# Exploring a nanobody interface with TusB

The target is TusB, a sulfurtransferase complex subunit from a Candidatus Bathyarchaeota archaeon. The binder is a 125-residue nanobody. All structures and shifts in binding described here come from computation rather than measurement.

Target sequence: MNILGGVFLTDLLYFVTEKDPACITLASAHKNVDVGICLLQDAVYLGVQRQKDGAFNAAVKSGIPIYAAKRDVNLRGLEKLINSEIKLLDYSEIIDLVIKYNRVINM

Starting nanobody: QVQLVESGGGSVQAGGSLRLSCAASGRTSSILMVAWFRQAPGKERENVAVITWDDGGTYYAESVKGRFTISRDNAKNTVYLQMNSLKPEDTAVYYCAALAIEGETEYGQILRLYWGQGTQVTVSS

Predicted complex (target, then binder):
């Protein structure tokens, strides 16, 4: 929801490093905050999980942007398996993403 | 907190080389990655290179690949940007920035990007 002044109080980016869907659920639980999720390391496996009413699918349906480190996806051989809703970023692009968010939390 | 001081800027002719340094002090153990940015007159600031603190992974903007090298001296908490084959379009103020842990919450570690003051690089034809 937009607040007068054109910027909501927090734009919050979560770095998720563990292959635990509860991390996605927690990151997605915020209200009235523009949240983004960046999957790093083993968390990239969360972007390959099976079709169901899971935390990942719920976050996507809520319009939460989900990013993943291209390096981590490639190192695990997941290039063809990663969900097309995920935007793959190199680390230069990840740093640019950090600049766009007011706060970044490493889970 | 983390403080960053850039040095090594200056004037050089096209085709020349410069080596920039970014000296980190303070809570340097909290640094996760360091990046070089540049801002040319009338342009937006752009990321040039990144180095990850733990494994030394490196990333470069397409415009500088093969010409610039980012590296780190662990003993000195210093990151370097070796700039070779310089072109007039490389003229800019160069900034280093460190992504580092600022604090903690019940949800995880708060990260912040800390900036240096910048160093001028001028490449003449």
């Amino acid at each position: 929801m937009n607040i007068l002044g054109g910027v909501f109080l927090t734009d919050l980016l979560y770095f998720v490093t563990e292959k635990d869907p509860a991390c996605i659920t927690l990151a997605s639980a915020h209200k009235n905050v523009d949240v983004g999720i960046c999957l790093l390391q083993d968390a990239v496996y969360l972007g390959v999980q099976r079709q169901k009413d899971g935390a990942f699918n719920a976050a996507v349906k809520s319009g939460i942007p989900i990013y993943a480190a291209k390096r981590d996806v490639n190192l695990r051989g997941l290039e063809k398996l990663i969900n097309s809703e995920i935007k793959l970023l190199d680390y230069s692009e990840i740093i640019d993403l950090v600049i766009k968010y007011n706060r970044v939390i490493n889970m | 907190q983390v403080q960053l001081v850039e040095s090594g800027g200056g004037s050089v002719q096209a085709g020349g080389s410069l080596r920039l340094s970014c000296a980190a002090s303070g809570r340097t153990s909290s640094i996760l990655m360091v990046a070089w940015f540049r801002q040319a007159p009338g342009k937006e600031r752009e990321n040039v290179a990144v180095i990850t603190w733990d494994d030394g992974g490196t990333y470069y903007a397409e415009s500088v690949k093969g010409r610039f090298t980012i590296s780190r001296d662990n003993a000195k908490n210093t990151v370097y940007l070796q700039m070779n084959s310089l072109k007039p379009e490389d003229t800019a103020v160069y900034y280093c920035a460190a992504l580092a842990i600022e604090g903690e919450t019940e949800y995880g570690q708060i990260l912040r990007l800390y900036w240096g003051q910048g160093t001028q690089v001028t490449v003449s034809s």

The site spans a helical face of the target (Y91, S92, I95, V98, I99), neighboring strands (Y14, F15, R103 to N106) and nearby residues such as R71. Numbering is sequential along each chain, with no antibody scheme applied. Each variant is built on the baseline, the best design so far, and compared with it.

## 1. L99F and Y107P

Judged against the baseline, the predicted hold of L99F with Y107P is far looser. In the binder's CDR3, L99 rests on target I95 and V98, and Y107 on target L26. The variant has no reliable pose, so its contacts are unknown. A bulky ring could crowd the helix, or proline could distort the loop.

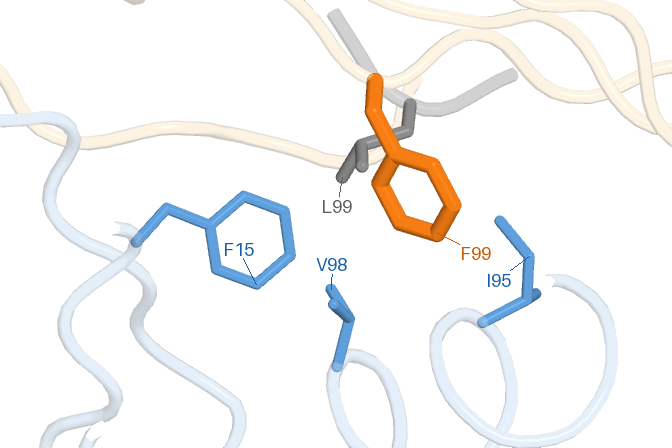
L99F beside target F15, I95 and V98, with the old side chain gray, the new one orange and target residues blue. Here and below, any dashes link polar atoms that lie close in one sampled model; the text counts only contacts that most of the models share.

## 2. D55N and L113Y

With D55N and L113Y, engagement with the target likely fades sharply. Baseline D55 in CDR2 forms a salt bridge with target R71, while L113 in CDR3 lies against target I99. The changes remove a charge and enlarge a hydrophobic contact residue, but the variant cannot be placed with confidence and the cause stays open.

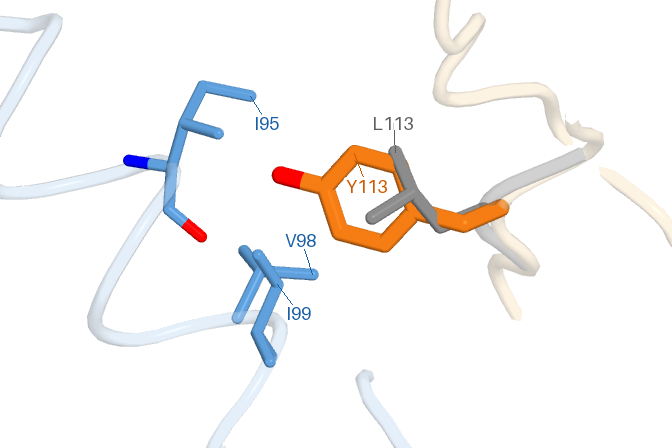
L113Y, overlaid on the baseline pose, near target I95, V98 and I99.

## 3. D55H and Y107K

The model says D55H with Y107K leaves interface strength about the same. H55 gives up the salt bridge and only grazes target R71 and Y91. K107 trades target L26 for packing and a hydrogen bond with target Y14. A gain may offset a loss, and the salt bridge appears dispensable in this combination. The baseline stays.

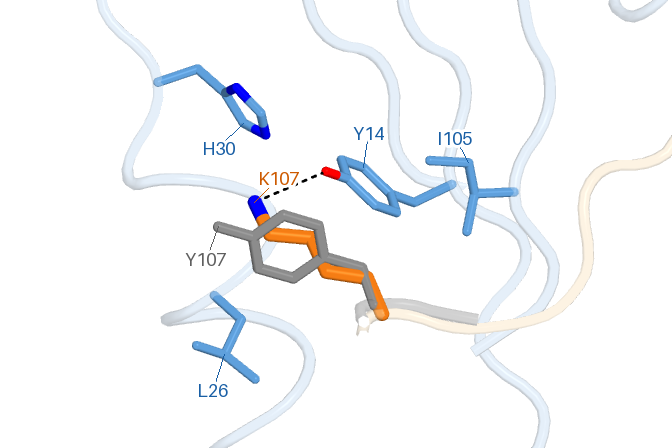
Y107K among target Y14, L26, H30 and I105.

## 4. T52N and Y107E

With T52N and Y107E, affinity probably rises far above the baseline. N52 in CDR2 sits against target Y91, as threonine did. E107 leaves target L26, hydrogen-bonds to target Y14 and H30, and packs against Y14 and I105. Binder Y59 also gains contact with target S92.

A carboxylate is a good partner for tyrosine and histidine donors, which plausibly explains the gain, although T52N may contribute. Both changes carry forward.

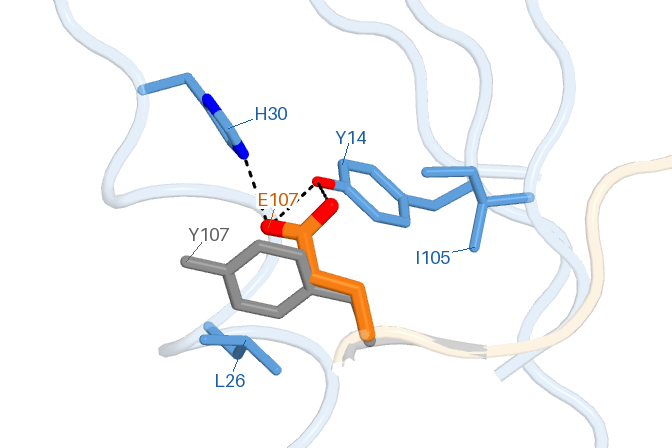
Y107E with target Y14, L26, H30 and I105.

## 5. D54E and R112E

Against the baseline, D54E with R112E has a firmer predicted hold. In CDR2, D54 only brushes target Q41, whereas the longer glutamate reaches it with a hydrogen bond. CDR3 position 112 has no lasting target contact before or after, so any effect there is presumably indirect. Binder D55 now lies near the like-charged target D72.

Both changes carry forward. In this baseline, N52 also hydrogen-bonds to target Y91, M33 rests on Y91, and L99 meets target F15 and V98.

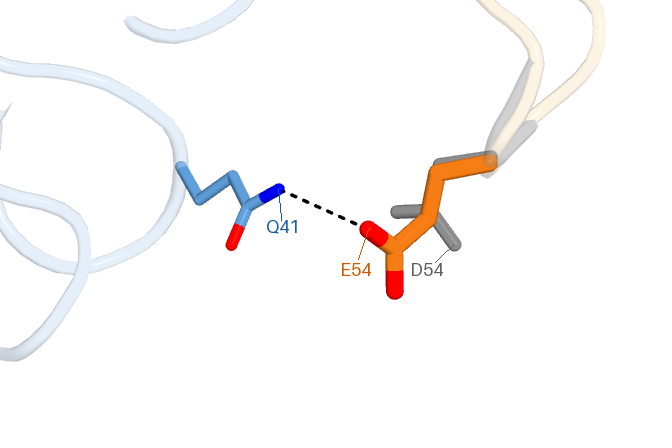
D54E next to target Q41.

## 6. N52V and E107Y

Engagement likely fades with N52V and E107Y. V52 still touches target Y91 but cannot supply the side-chain hydrogen bond. Y107 lies against target Y14, L26 and H30 without glutamate's hydrogen bonds. Extra packing elsewhere, including binder M33 on target I95, apparently fails to make up for the lost polar pairing.

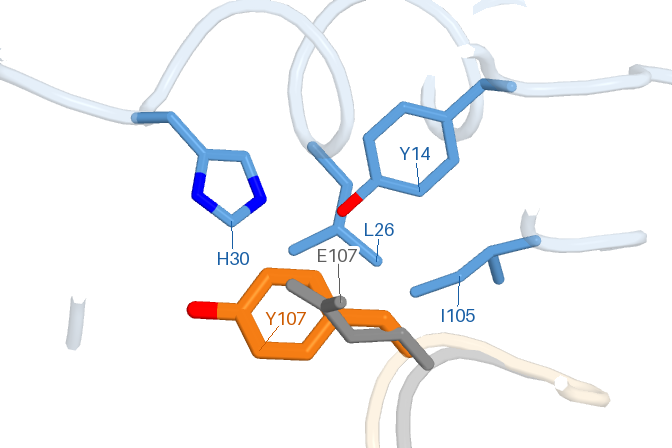
E107Y among target Y14, L26, H30 and I105.

## 7. Y59R and Q109I

The model says Y59R with Q109I greatly weakens the interface. Baseline Y59 in CDR2 covers target D90, Y91 and S92. Q109 in CDR3 hydrogen-bonds to target N106 through both backbone and side chain. The changes remove an aromatic surface and a polar amide, and no dependable pose emerges to show which matters.

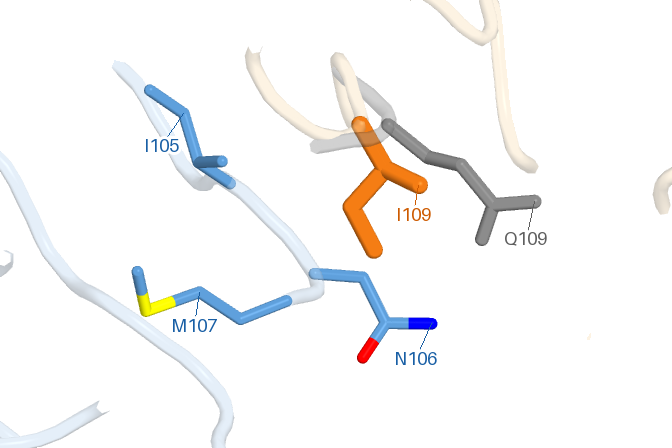
Q109I, overlaid on the baseline pose, near target I105, N106 and M107.

## 8. Y59F and Q109I

With Y59F and Q109I, affinity probably sinks far below the baseline. F59 keeps target D90 and S92 but loses Y91. I109 retains only the backbone bond to target N106, where a branched hydrocarbon may be a poor neighbor. This variant has a defined pose and differs from the previous one only at 59, suggesting that a ring fits there better than arginine.

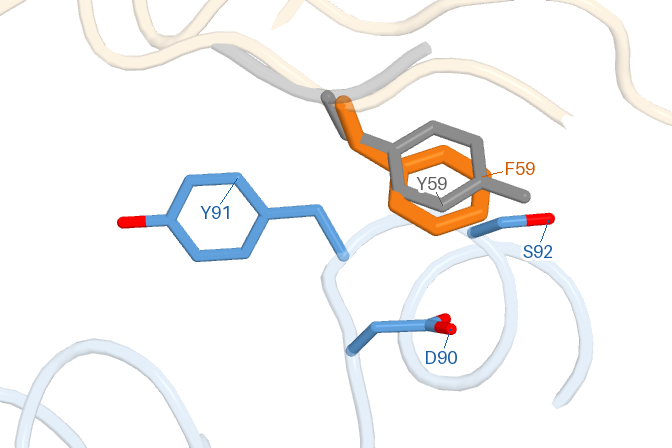
Y59F against target D90, Y91 and S92.

## 9. M33Y and L113G

The predicted hold of M33Y with L113G is much looser than the baseline's. In CDR1, Y33 loses methionine's contact with target Y91 and only skims I95. G113 has no side chain to cover target I99. The binder shifts, and its V50 and N52 also lose Y91. Either the larger ring or the missing leucine could unsettle the helical contacts.

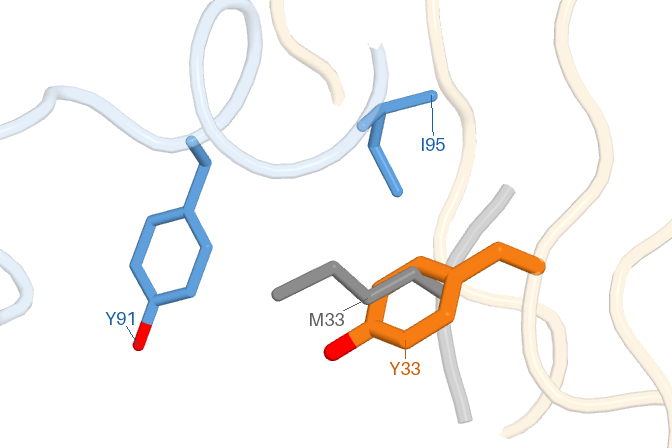
M33Y near target Y91 and I95.

## 10. G108S and L113I

With G108S and L113I, engagement likely fades considerably. G108 in CDR3 lightly touches target I105 and N106, while serine makes no stable contact. I113 keeps target I99 and adds V98, yet binder E107 loses its hold on target Y14 and H30. Glycine may permit a backbone shape that positions its neighbor, though G108S is not tested alone.

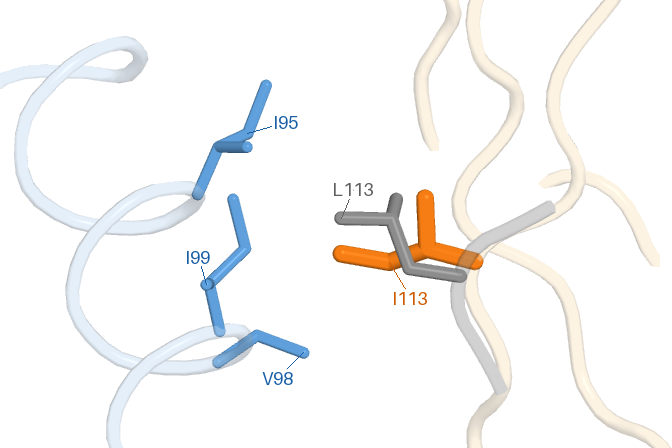
L113I beside target I95, V98 and I99.

## 11. N52D and E107K

The model says N52D with E107K substantially weakens the interface. D52 scarcely reaches target Y91, and K107 packs against target Y14 without bonding to it or H30. Binder E54 also loses target Q41, although Y59 gains a hydrogen bond to target D90. Lysine, tolerated in variant 3 in place of tyrosine, seems a poor substitute for a hydrogen-bond acceptor.

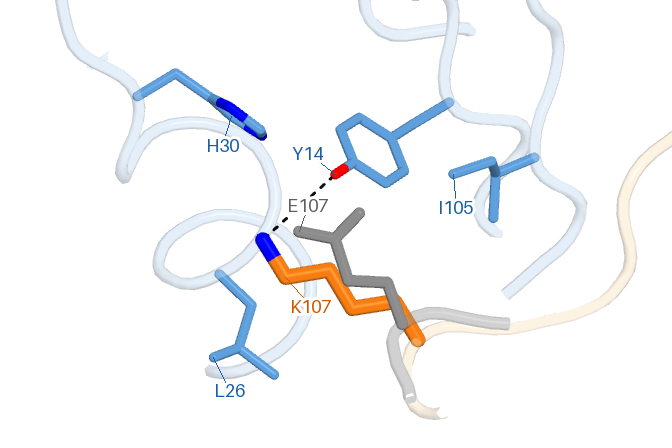
E107K with target Y14, L26, H30 and I105.

## 12. L99H and L113F

Affinity probably falls well below the baseline with L99H and L113F. The leucines cover a hydrophobic patch, L99 at target F15 and V98 and L113 at target I99. The variant yields no trustworthy pose. Flat, rigid rings may fit this surface poorly, and histidine adds polarity as well.

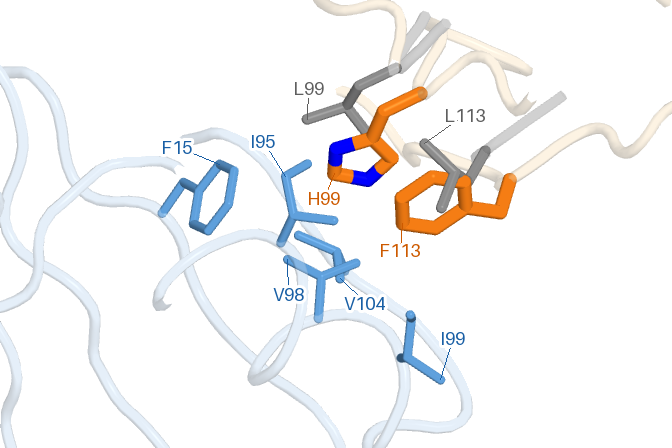
L99H and L113F near target F15, I95, V98, I99 and V104.

## 13. G57Y and L99P

Compared with the baseline, G57Y with L99P has a far looser predicted hold. In CDR2, Y57 packs against target R71 and Y91, which glycine only grazes. P99 loses target F15 and V98 and just brushes I95. Binder M33 and E54 lose their partners too. The new aromatic contact may be outweighed by lost leucine packing or a distorted CDR3.

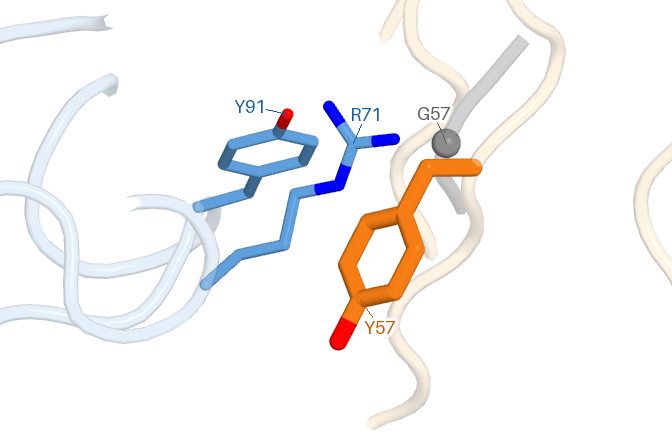
G57Y beside target R71 and Y91.

## 14. D55Y and L111Y

Engagement likely drops steeply with D55Y and L111Y. Baseline D55 pairs with target R71. L111 in CDR3 nestles against target F15, V104 and N106 and forms a backbone hydrogen bond with V104. The variant's placement is too uncertain to read. Since variant 3 tolerates losing the salt bridge, excess bulk at either position is a plausible explanation.

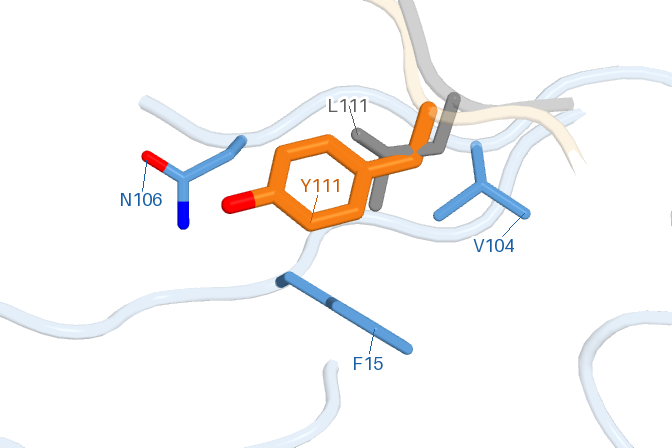
L111Y near target F15, V104 and N106.

## 15. N52H and Y59F

The model says N52H with Y59F weakens the interface. H52 stays against target Y91 but loses the hydrogen bond, while F59 retains contact with target D90, Y91 and S92. Added packing on target I95 and I99 does not appear to compensate. The lost bond is the clearest difference, though tyrosine's missing hydroxyl could also matter.

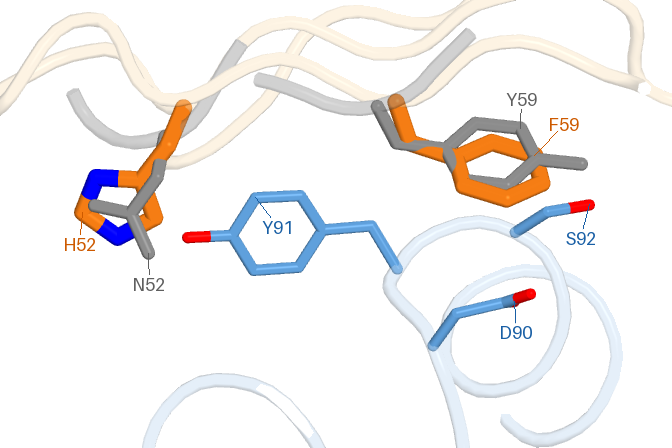
Y59F and N52H with target D90, Y91 and S92.

## 16. V50I and L99D

With V50I and L99D, affinity probably sinks far below the baseline. V50 in CDR2 touches target Y91, and L99 covers target F15 and V98. No convincing pose is found. Burying aspartate against hydrophobic residues would be costly, although crowding by the larger isoleucine cannot be excluded.

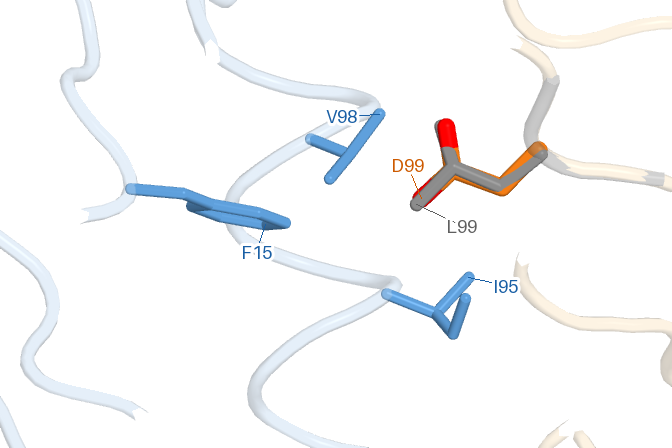
L99D, overlaid on the baseline pose, near target F15, I95 and V98.

## 17. N52P and E107H

Judged against the baseline, the predicted hold of N52P with E107H is much looser. P52 touches target Y91 without a hydrogen bond, and H107 only skims target Y14, I105 and M107. Binder E54 loses target Q41, D55 loses target R71, and M33 loses Y91. Proline may reshape CDR2 while histidine fails to reproduce glutamate's pairing.

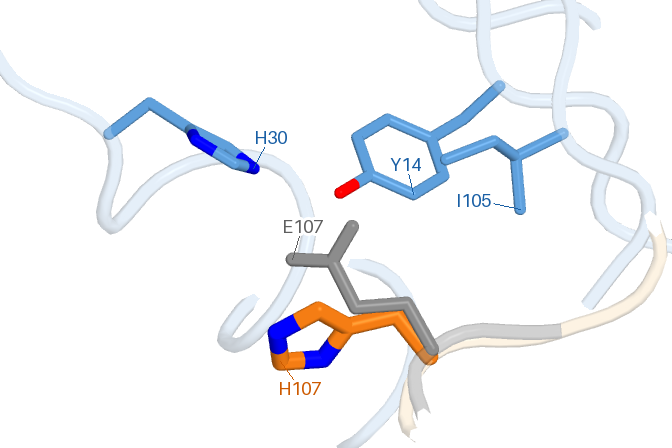
E107H near target Y14, H30 and I105.

## 18. M33F and Q109S

With M33F and Q109S, engagement likely intensifies. F33 lies against target Y91, as methionine did, and ring-to-ring packing may fit better. S109 keeps the backbone bond to target N106 but drops the side-chain bond, so that bond seems unnecessary and its loss alone is unlikely to explain variant 8. The contacts do not clearly account for the gain. Both changes carry forward.

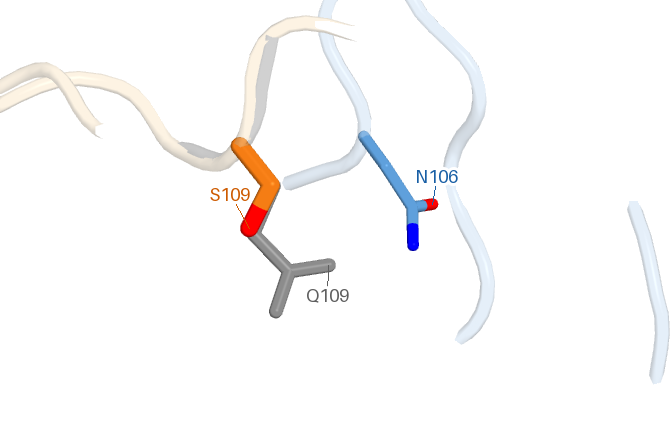
Q109S beside target N106.

## The resulting design

Variant 18 is the best overall, with a confidently modelled interface and predicted binding far better than the start's. It carries M33F, T52N, D54E, Y107E, Q109S and R112E.

Final nanobody: QVQLVESGGGSVQAGGSLRLSCAASGRTSSILFVAWFRQAPGKERENVAVINWEDGGTYYAESVKGRFTISRDNAKNTVYLQMNSLKPEDTAVYYCAALAIEGETEEGSILELYWGQGTQVTVSS

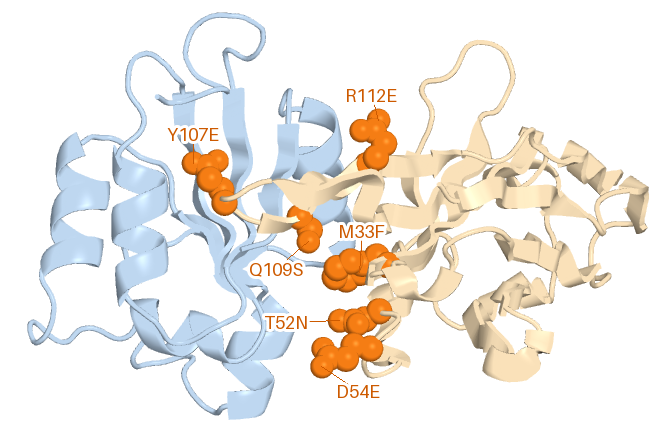
The whole final complex, with the target pale blue, the binder pale orange and side chains that differ from the start as orange spheres.

## What the predictions favor

Changes come in pairs throughout, so preferences at single positions are inferences.

On the target's hydrophobic patch, the predictions favor leucines: binder L99 against F15 and V98, L111 against F15 and V104, and L113 against I99. Framework F37 covers target I95, and N47 hydrogen-bonds to target S92. Around target Y91, they favor phenylalanine at 33, valine at 50, a hydrogen-bonding asparagine at 52 and tyrosine at 59.

Polar partners complete the interface. The predictions favor glutamate at 107 for target Y14 and H30, and glutamate at 54 for target Q41. D55 pairs with target R71 but seems less essential. Binder 109 and 111 make backbone bonds to target N106 and V104, with a polar side chain preferred at 109 and glycine retained at 108.

The predictions argue against replacing the leucines with rings, charges or glycine, placing proline at contact positions, putting isoleucine at 109, or trading the hydrogen bonds at 52 and 107 for packing alone.